How does a nanobody grip a surface that mixes acidic side chains, exposed hydrophobic patches and backbone groups in need of hydrogen-bond partners? That is the problem posed by this site on a glycosyltransferase 2-like domain-containing protein. Every structure and effect described here is a prediction, with no binding measurement behind it.

Target: MPAHHVLICLPTYGEEVHVNFAFSLLDLTHAFTKADVTYELLHVASSQIVRARNFFANYFLNNPKFTHLLFLDTDMKFPPESVIKLLAADKPITGVAYPFRRFNLDRTIASDDTGLSMRDWLEKHADYTFAPIVNADGDIDFRNGFAEARHIGTGVFLAQREAFEVTQPFTECYSPPKQYESMIPSGKFYGFFETIEEDGVYLGEDVSFCLRARQAGLSIWALIDQTVVHYGASEVSGKYLRAMQLSGKVSS

Starting nanobody: EVQLAESGGGLVEPGGSLRLSCAASGRISNIQAMGWGRQAPGKQRELVATIYINGVTHYVDSVKGRFTISRDNAKNTVYLQMNSLKPEDTAVYYCNARSMVSRRGVTESWGQGTQVTVSS

This is the structural model for those sequences.
């Protein structure tokens, strides 16, 4: 079997990771060792996620020893076997579908939801970070947990070297930002992950990469049967009098 | 716009070979990739082989090791050498070009198609 050497790319905001991400990463390194997969870690602390992802992709291209690029967002808990499944799929671009960390709590509970636990309700009604390709009946076809997608998020995202080589002719070329010049010896910095305008529509960096890769002739595949926890801040607000009124314990 | 003219299709026995050609004309300076798609009866068109301006090639798994794409830059022509042909390779083969103009994005052009039939 061909050797796998994975560049694990960690964009951090504020140089912090969630503790359960750290455990997931440790479990992943054990799984890689067991599967005879070698790897190197690279992190960038940046408030500009687009620049960090573009740096990672261009660094990867300038280091031919790496066979795969793996993005992991550090605010997640993920199963290490999900990444092993991405590798085993042997497709140029794969990722795990995961929920956004924002949820619309103004949504009305429907009558067919009344038997669900709150956890099941949230899972059912979360927005997920992929755009599936649907069949003629409007349903998602999937096989071994994988479904074809128009785009996927980059929170657990695996790309083969081929993905960047094939997509590169469809990207703009720049000089590297000054702080990265020494790590990008080619002097060429391709906009794989940059916001673009397409037919008057502003596209985010993850969507734009997927669009260009598909236009270059590649298919994108999402693993949809795995649980990923996506950590984020949430608000809990309340007025105690209102809570008591809703429970019928006080007069209005 | 890009015009694409294919040739080289035909009838061949299983295990045989064919060589497809595609000449590009028109606005060829913006072409970033050229290749071949195929469409069998009752199936969706699929890209099978692509050659990119940077020299990279890409093949769908079902043809890897059997098909070879190449380009003659002087003639703006791409070739598809198809070896070890199987009945499941029977399809209409279409030349494809993908062009990029910065603010206009990526456009795709297809040829008229050439029939390849693999039958004993």
């Amino acid at each position: 079997m061909p050797a796998h050497h994975v560049l694990i790319c960690l964009p951090t905001y504020g140089e912090e990771v969630h503790v359960n991400f750290a455990f997931s990463l440790l479990d992943l390194t054990h799984a890689f060792t067991k599967a005879d997969v070698t790897y190197e870690l690279l992190h960038v602390a940046s408030s500009q996620i687009v620049r960090a992802r573009n740096f990672f992709a261009n660094y990867f291209l300038n280091n031919p020893k790496f066979t795969h690029l793996l993005f992991l967002d550090t605010d997640m808990k993920f199963p290490p076997e999900s990444v092993i499944k991405l590798l085993a799929a042997d497709k140029p671009i794969t990722g795990v579908a995961y929920p956004f960390r924002r949820f619309n709590l103004d949504r009305t509970i429907a009558s067919d939801d009344t038997g669900l636990s709150m956890r099941d309700w949230l899972e059912k009604h979360a927005d997920y970070t992929f755009a599936p390709i649907v069949n003629a009946d409007g349903d998602i076809d999937f096989r071994n947990g994988f479904a074809e997608a128009r785009h996927i998020g980059t929170g657990v995202f695996l790309a083969q070297r081929e993905a960047f080589e094939v997509t590169q002719p469809f990207t703009e070329c720049y000089s590297p930002p000054k702080q990265y010049e020494s790590m990008i010896p080619s002097g060429k910095f391709y906009g794989f992950f940059e916001t673009i305008e397409e037919d008057g529509v502003y596209l985010g960096e993850d969507v734009s990469f997927c669009l260009r890769a598909r236009q270059a002739g590649l298919s994108i595949w999402a693993l949809i049967d795995q649980t990923v926890v996506h950590y984020g801040a949430s608000e809990v607000s309340g007025k105690y009098l209102r809570a008591m009124q809703l429970s019928g314990k006080v007069s209005s | 716009e890009v015009q694409l003219a294919e040739s080289g299709g035909g009838l061949v026995e299983p295990g045989g070979s064919l060589r497809l050609s595609c000449a590009a004309s028109g606005r060829i300076s913006n072409i970033q990739a050229m290749g071949w798609g195929r469409q069998a009866p009752g199936k969706q068109r699929e890209l099978v082989a692509t050659i990119y301006i940077n020299g990279v090639t890409h093949y769908v798994d079902s043809v890897k090791g059997r098909f070879t794409i190449s380009r003659d830059n002087a003639k703006n022509t791409v070739y598809l050498q198809m070896n070890s042909l199987k009945p499941e390779d029977t399809a209409v083969y279409y030349c494809n070009a993908r062009s990029m103009v910065s603010r206009r994005g990526v456009t795709e052009s297809w040829g008229q198609g050439t029939q390849v039939t693999v039958s004993s």

Residues are numbered sequentially along each chain, not by an antibody scheme. All mutations are in the binder, and each mutant is compared with the template, the best design so far.

## Mutant 1

Problem: What do Y52->F and H58->P do in CDR2?

Solution: Computed binding goes down sharply. F52 keeps most of the ring's packing but lacks the hydroxyl that bonds to the backbone of target A216. P58 loses histidine's hydrogen bond to target E162 and its packing against L218. Either loss could be responsible.

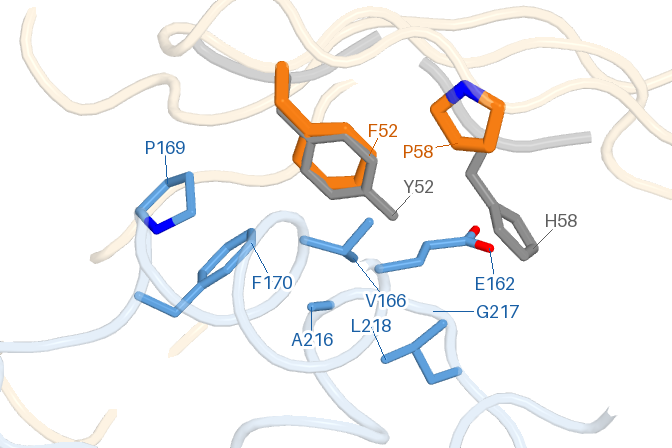
Y52->F and H58->P near target E162, A216 and L218, with old side chains gray, new ones orange and target residues blue. In every panel, a dashed line is a polar contact in that particular model; some don't hold up in repeat predictions, and the text doesn't count them.

## Mutant 2

Problem: How do Q32->K in CDR1 and H58->R in CDR2 fare?

Solution: Predicted affinity is higher, and this becomes the template. R58 turns the hydrogen bond with target E162 into a salt bridge and adds packing against V166. K32 reaches target P169 as well as F170. Long, positive side chains plausibly suit an acidic site with hydrophobic patches.

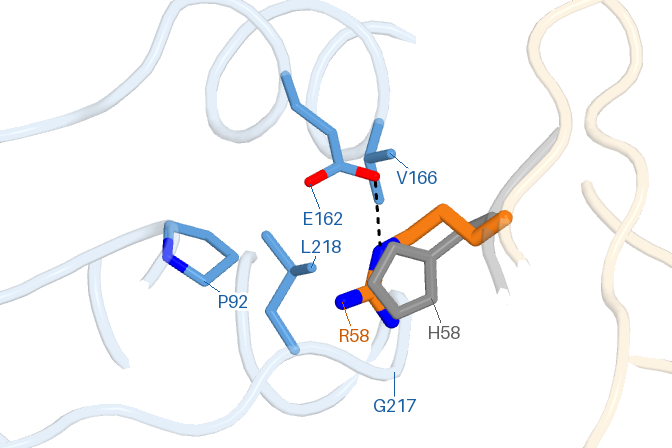
H58->R beside target E162, V166 and L218.

## Mutant 3

Problem: What follows from K32->W with R104->K in CDR3?

Solution: The mutant ranks far worse, and no reliable complex emerges. K32 lies against target P169 and F170 in the template, while R104 only grazes Q215. Tryptophan may be too bulky, but there is no trustworthy structure to check.

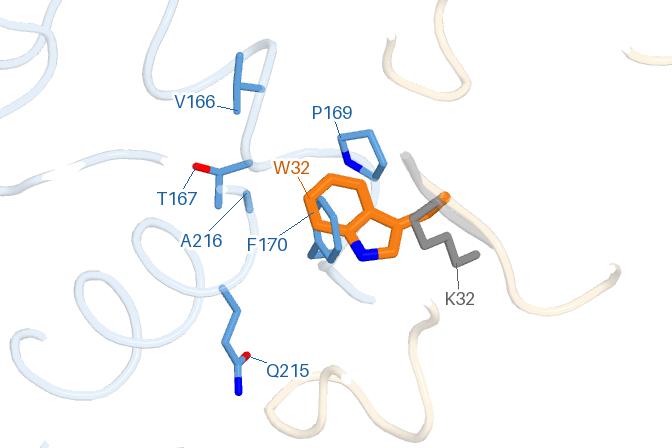
K32->W overlaid on the template's pose, near target P169 and F170.

## Mutant 4

Problem: What happens with isoleucine in two loops, N54->I and V106->I?

Solution: Predicted affinity decreases steeply. I106 keeps valine's contacts with target F170 and Q215. I54, however, cannot replace asparagine's hydrogen bonds to target Q168 and the E165 backbone, and it loses contact with P169, making it the likelier cause.

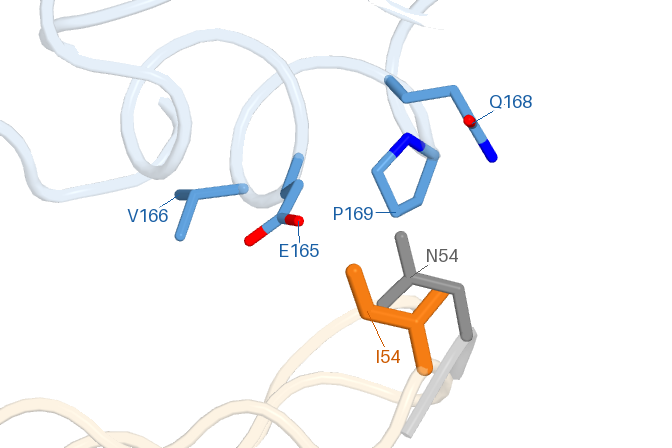
N54->I beside target E165, Q168 and P169.

## Mutant 5

Problem: How does CDR2 respond to Y52->F with R58->Y?

Solution: The pair is predicted to be strongly deleterious. F52 again forfeits the bond to target A216. Y58 rests against target E162 and L218 but has no charge for a salt bridge. Packing apparently cannot replace these polar links.

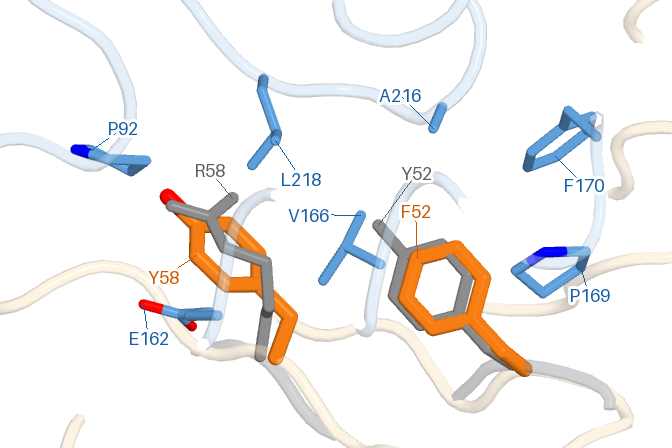
Y52->F and R58->Y near target E162, A216 and L218.

## Mutant 6

Problem: And Y52->W with N54->S?

Solution: Computed binding goes down a long way. W52 still bonds to the target's A216 backbone but trades F170 for G217 and L218, while binder R58 loses packing on E162 and L218. S54, perhaps too short, loses both of asparagine's hydrogen bonds. Keeping the A216 bond is evidently not enough.

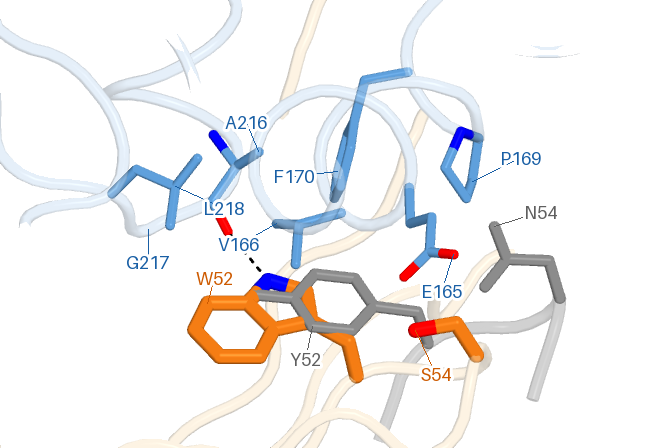
Y52->W and N54->S near target E165, F170, A216 and L218.

## Mutant 7

Problem: What comes of replacing two arginines, R58->H and, in CDR3, R98->G?

Solution: Predicted affinity is much lower. H58 offers target E162 a hydrogen bond in place of the salt bridge. Glycine removes the side chain that bonds to the target's Q215 backbone and lies against F170 and A216. New contacts elsewhere in CDR3 do not compensate.

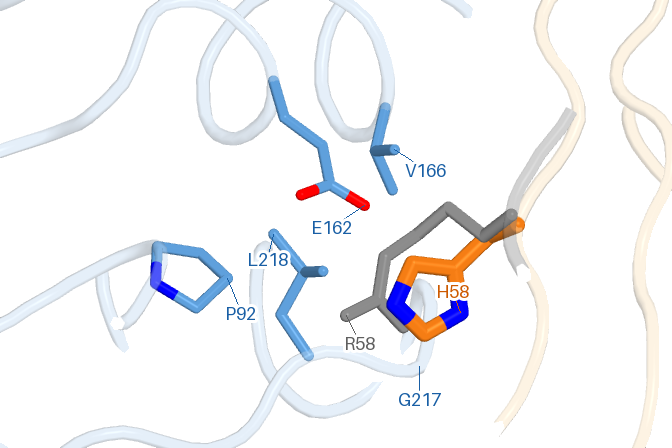
R58->H beside target E162, V166 and L218.

## Mutant 8

Problem: What is the effect of I53->T in CDR2 and M100->Q in CDR3?

Solution: Computed binding goes up, giving a new template. T53 largely lets go of target P169, but Q100 keeps methionine's packing on F170 and adds a hydrogen bond to its backbone. Binder S102 and the backbone at 103 and 104 now bond to target E198. The CDR3 gains probably matter, though neither mutation is tested alone.

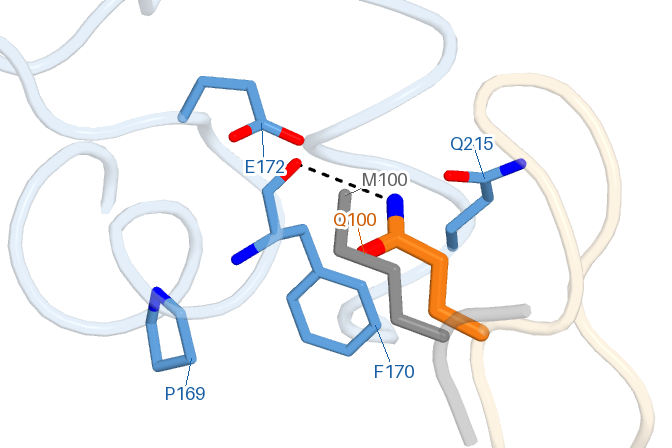
M100->Q beside target F170 and E172.

## Mutant 9

Problem: Where do K32->S and R104->P lead?

Solution: This mutant ranks worse. S32 keeps lysine's packing and even bonds to the target's P169 backbone. R104 in the template spreads across target I196, E198, V201, L203 and L211, whereas P104 packs only against I196. Proline also lacks a backbone NH, which may help explain why the loop's bonds to E198 vanish.

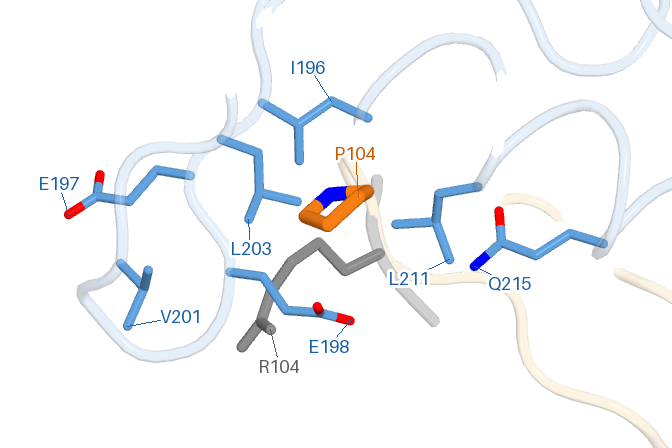
R104->P near target I196, E198, V201, L203 and L211.

## Mutant 10

Problem: What about K32->L with V56->K in CDR2?

Solution: Predicted affinity decreases. K56 adds a salt bridge to valine's packing on target E165, but L32 loses P169. Binder Q100 leaves target F170, S102 releases E198, and R104 gains a salt bridge to E194 while nearing the like-charged R212. These distant shifts may outweigh the new charge pairs.

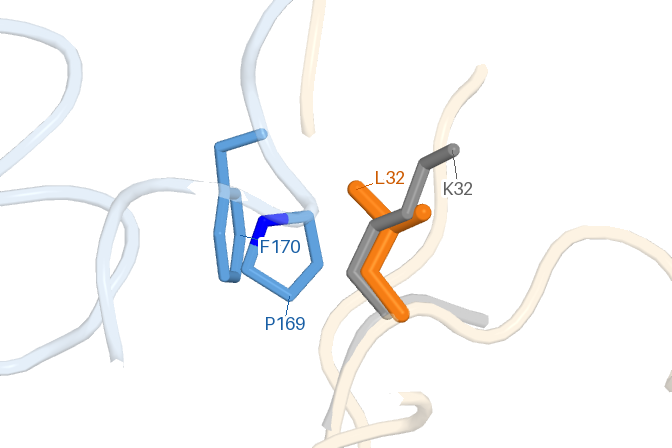
K32->L beside target P169 and F170.

## Mutant 11

Problem: How do K32->Y and, in CDR3, V106->A behave together?

Solution: They are predicted to be highly deleterious, and the binder's placement becomes uncertain. Both original residues lie against target F170. A bulky ring on one side and a shortened side chain on the other could each spoil that fit.

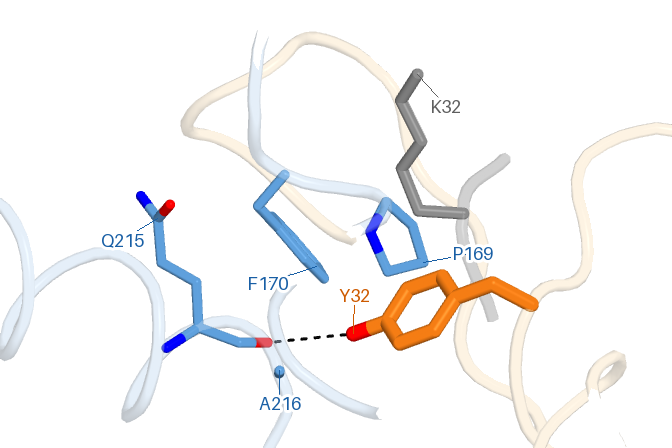
K32->Y overlaid on the template's pose, near target P169 and F170.

## Mutant 12

Problem: What does Y52->F do alongside R58->L?

Solution: Predicted affinity is lower. L58 retains target V166 and L218 but abandons E162, and F52 touches A216 without bonding to it. CDR3 also loses hydrogen bonds to target F170 and E198. Once more, hydrophobic contact alone seems insufficient.

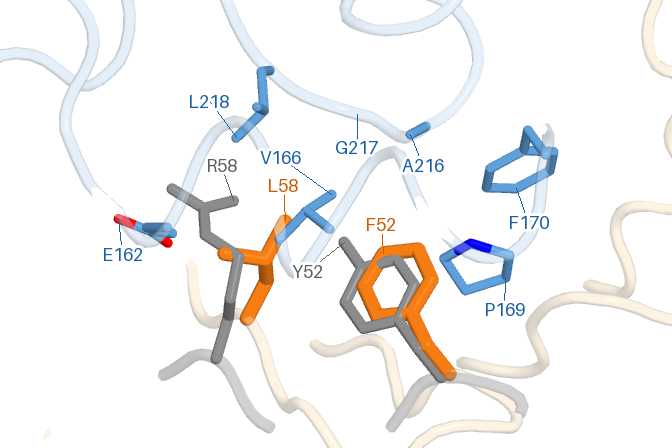
Y52->F and R58->L near target E162, V166, A216 and L218.

## Mutant 13

Problem: What do R104->I and G105->T do in CDR3?

Solution: Predicted affinity increases, so the template changes. I104 covers the same target patch as arginine, including I196, V201, L203 and L211, where an uncharged side chain plausibly fits better. It loses the backbone bond to E198, but binder R103 gains packing on I196 and E198. T105, like glycine, only brushes target Q215, although it might stiffen the loop.

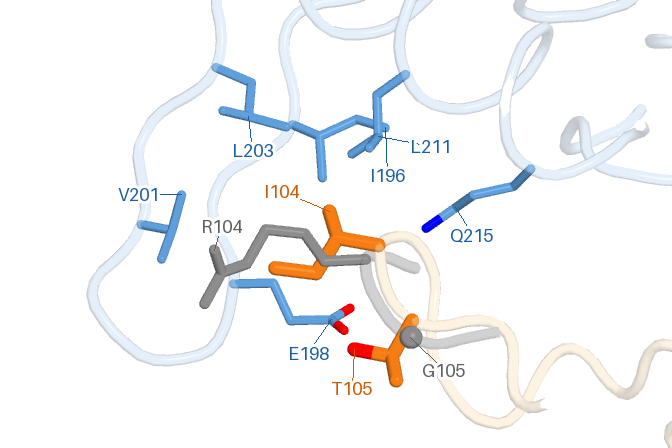
R104->I and G105->T near target I196, V201, L203, L211 and Q215.

## Mutant 14

Problem: What happens to that loop with R103->G and I104->P?

Solution: Computed binding goes down. G103 makes no lasting contact, giving up arginine's salt bridge to target E194 and its hold on I196 and E198. P104 again reaches only I196. Both losses probably contribute.

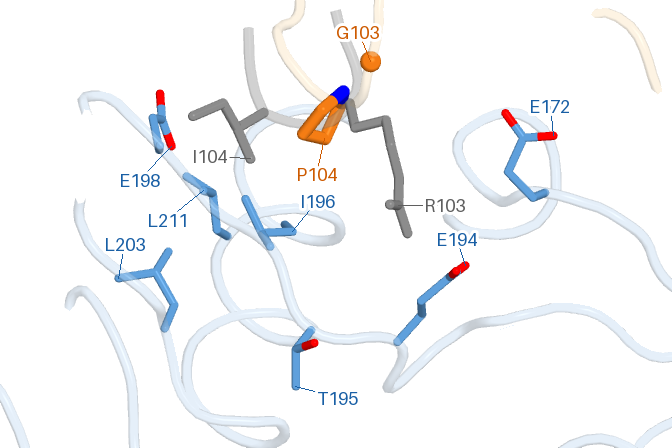
R103->G and I104->P near target E194, I196, E198 and L203.

## Mutant 15

Problem: What results from two aromatic mutations, K32->W and N54->Y?

Solution: The mutant ranks far worse and has no dependable bound structure. In the template, K32 bonds to the target's P169 backbone, and N54 to E165 and Q168. Large rings may crowd these contacts, though that remains conjecture.

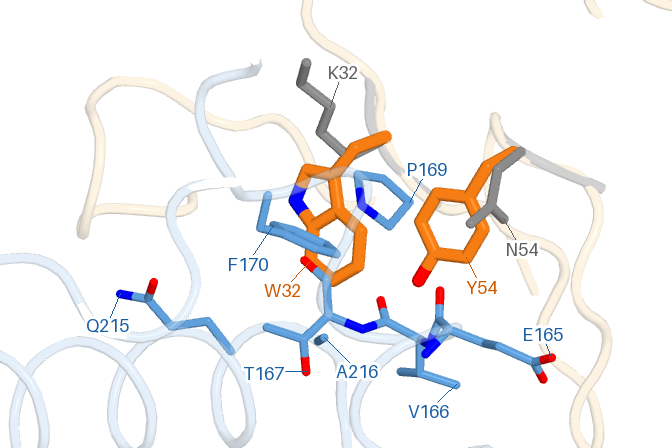
K32->W and N54->Y overlaid on the template's pose, near target E165, P169 and F170.

## What the target asks of a binder

The best design is mutant 13, carrying Q32->K, I53->T, H58->R, M100->Q, R104->I and G105->T. It ranks far better than the start, and its interface is predicted with confidence.

Final nanobody: EVQLAESGGGLVEPGGSLRLSCAASGRISNIKAMGWGRQAPGKQRELVATIYTNGVTRYVDSVKGRFTISRDNAKNTVYLQMNSLKPEDTAVYYCNARSQVSRITVTESWGQGTQVTVSS

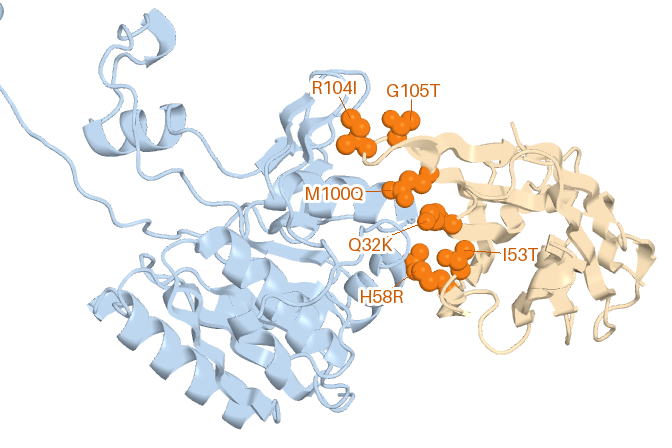
The final complex, with the target pale blue, the binder pale orange and side chains that differ from the start as orange spheres.

Because mutations come in pairs, individual preferences are inferences. The predictions favor arginines at binder positions 58 and 103, facing target E162 and E194, and isoleucine at 104, against the target's hydrophobic patch around L203. They also favor side chains that bond to target backbone: K32 to P169, Y52 to A216, N54 to E165, R98 to Q215 and Q100 to F170. Binder S102 bonds to target E198, while V106 helps enclose F170.

They disfavor large aromatics at 32, proline at 104, glycine at 98 or 103, and trading the polar contacts at 52, 54 and 58 for packing alone.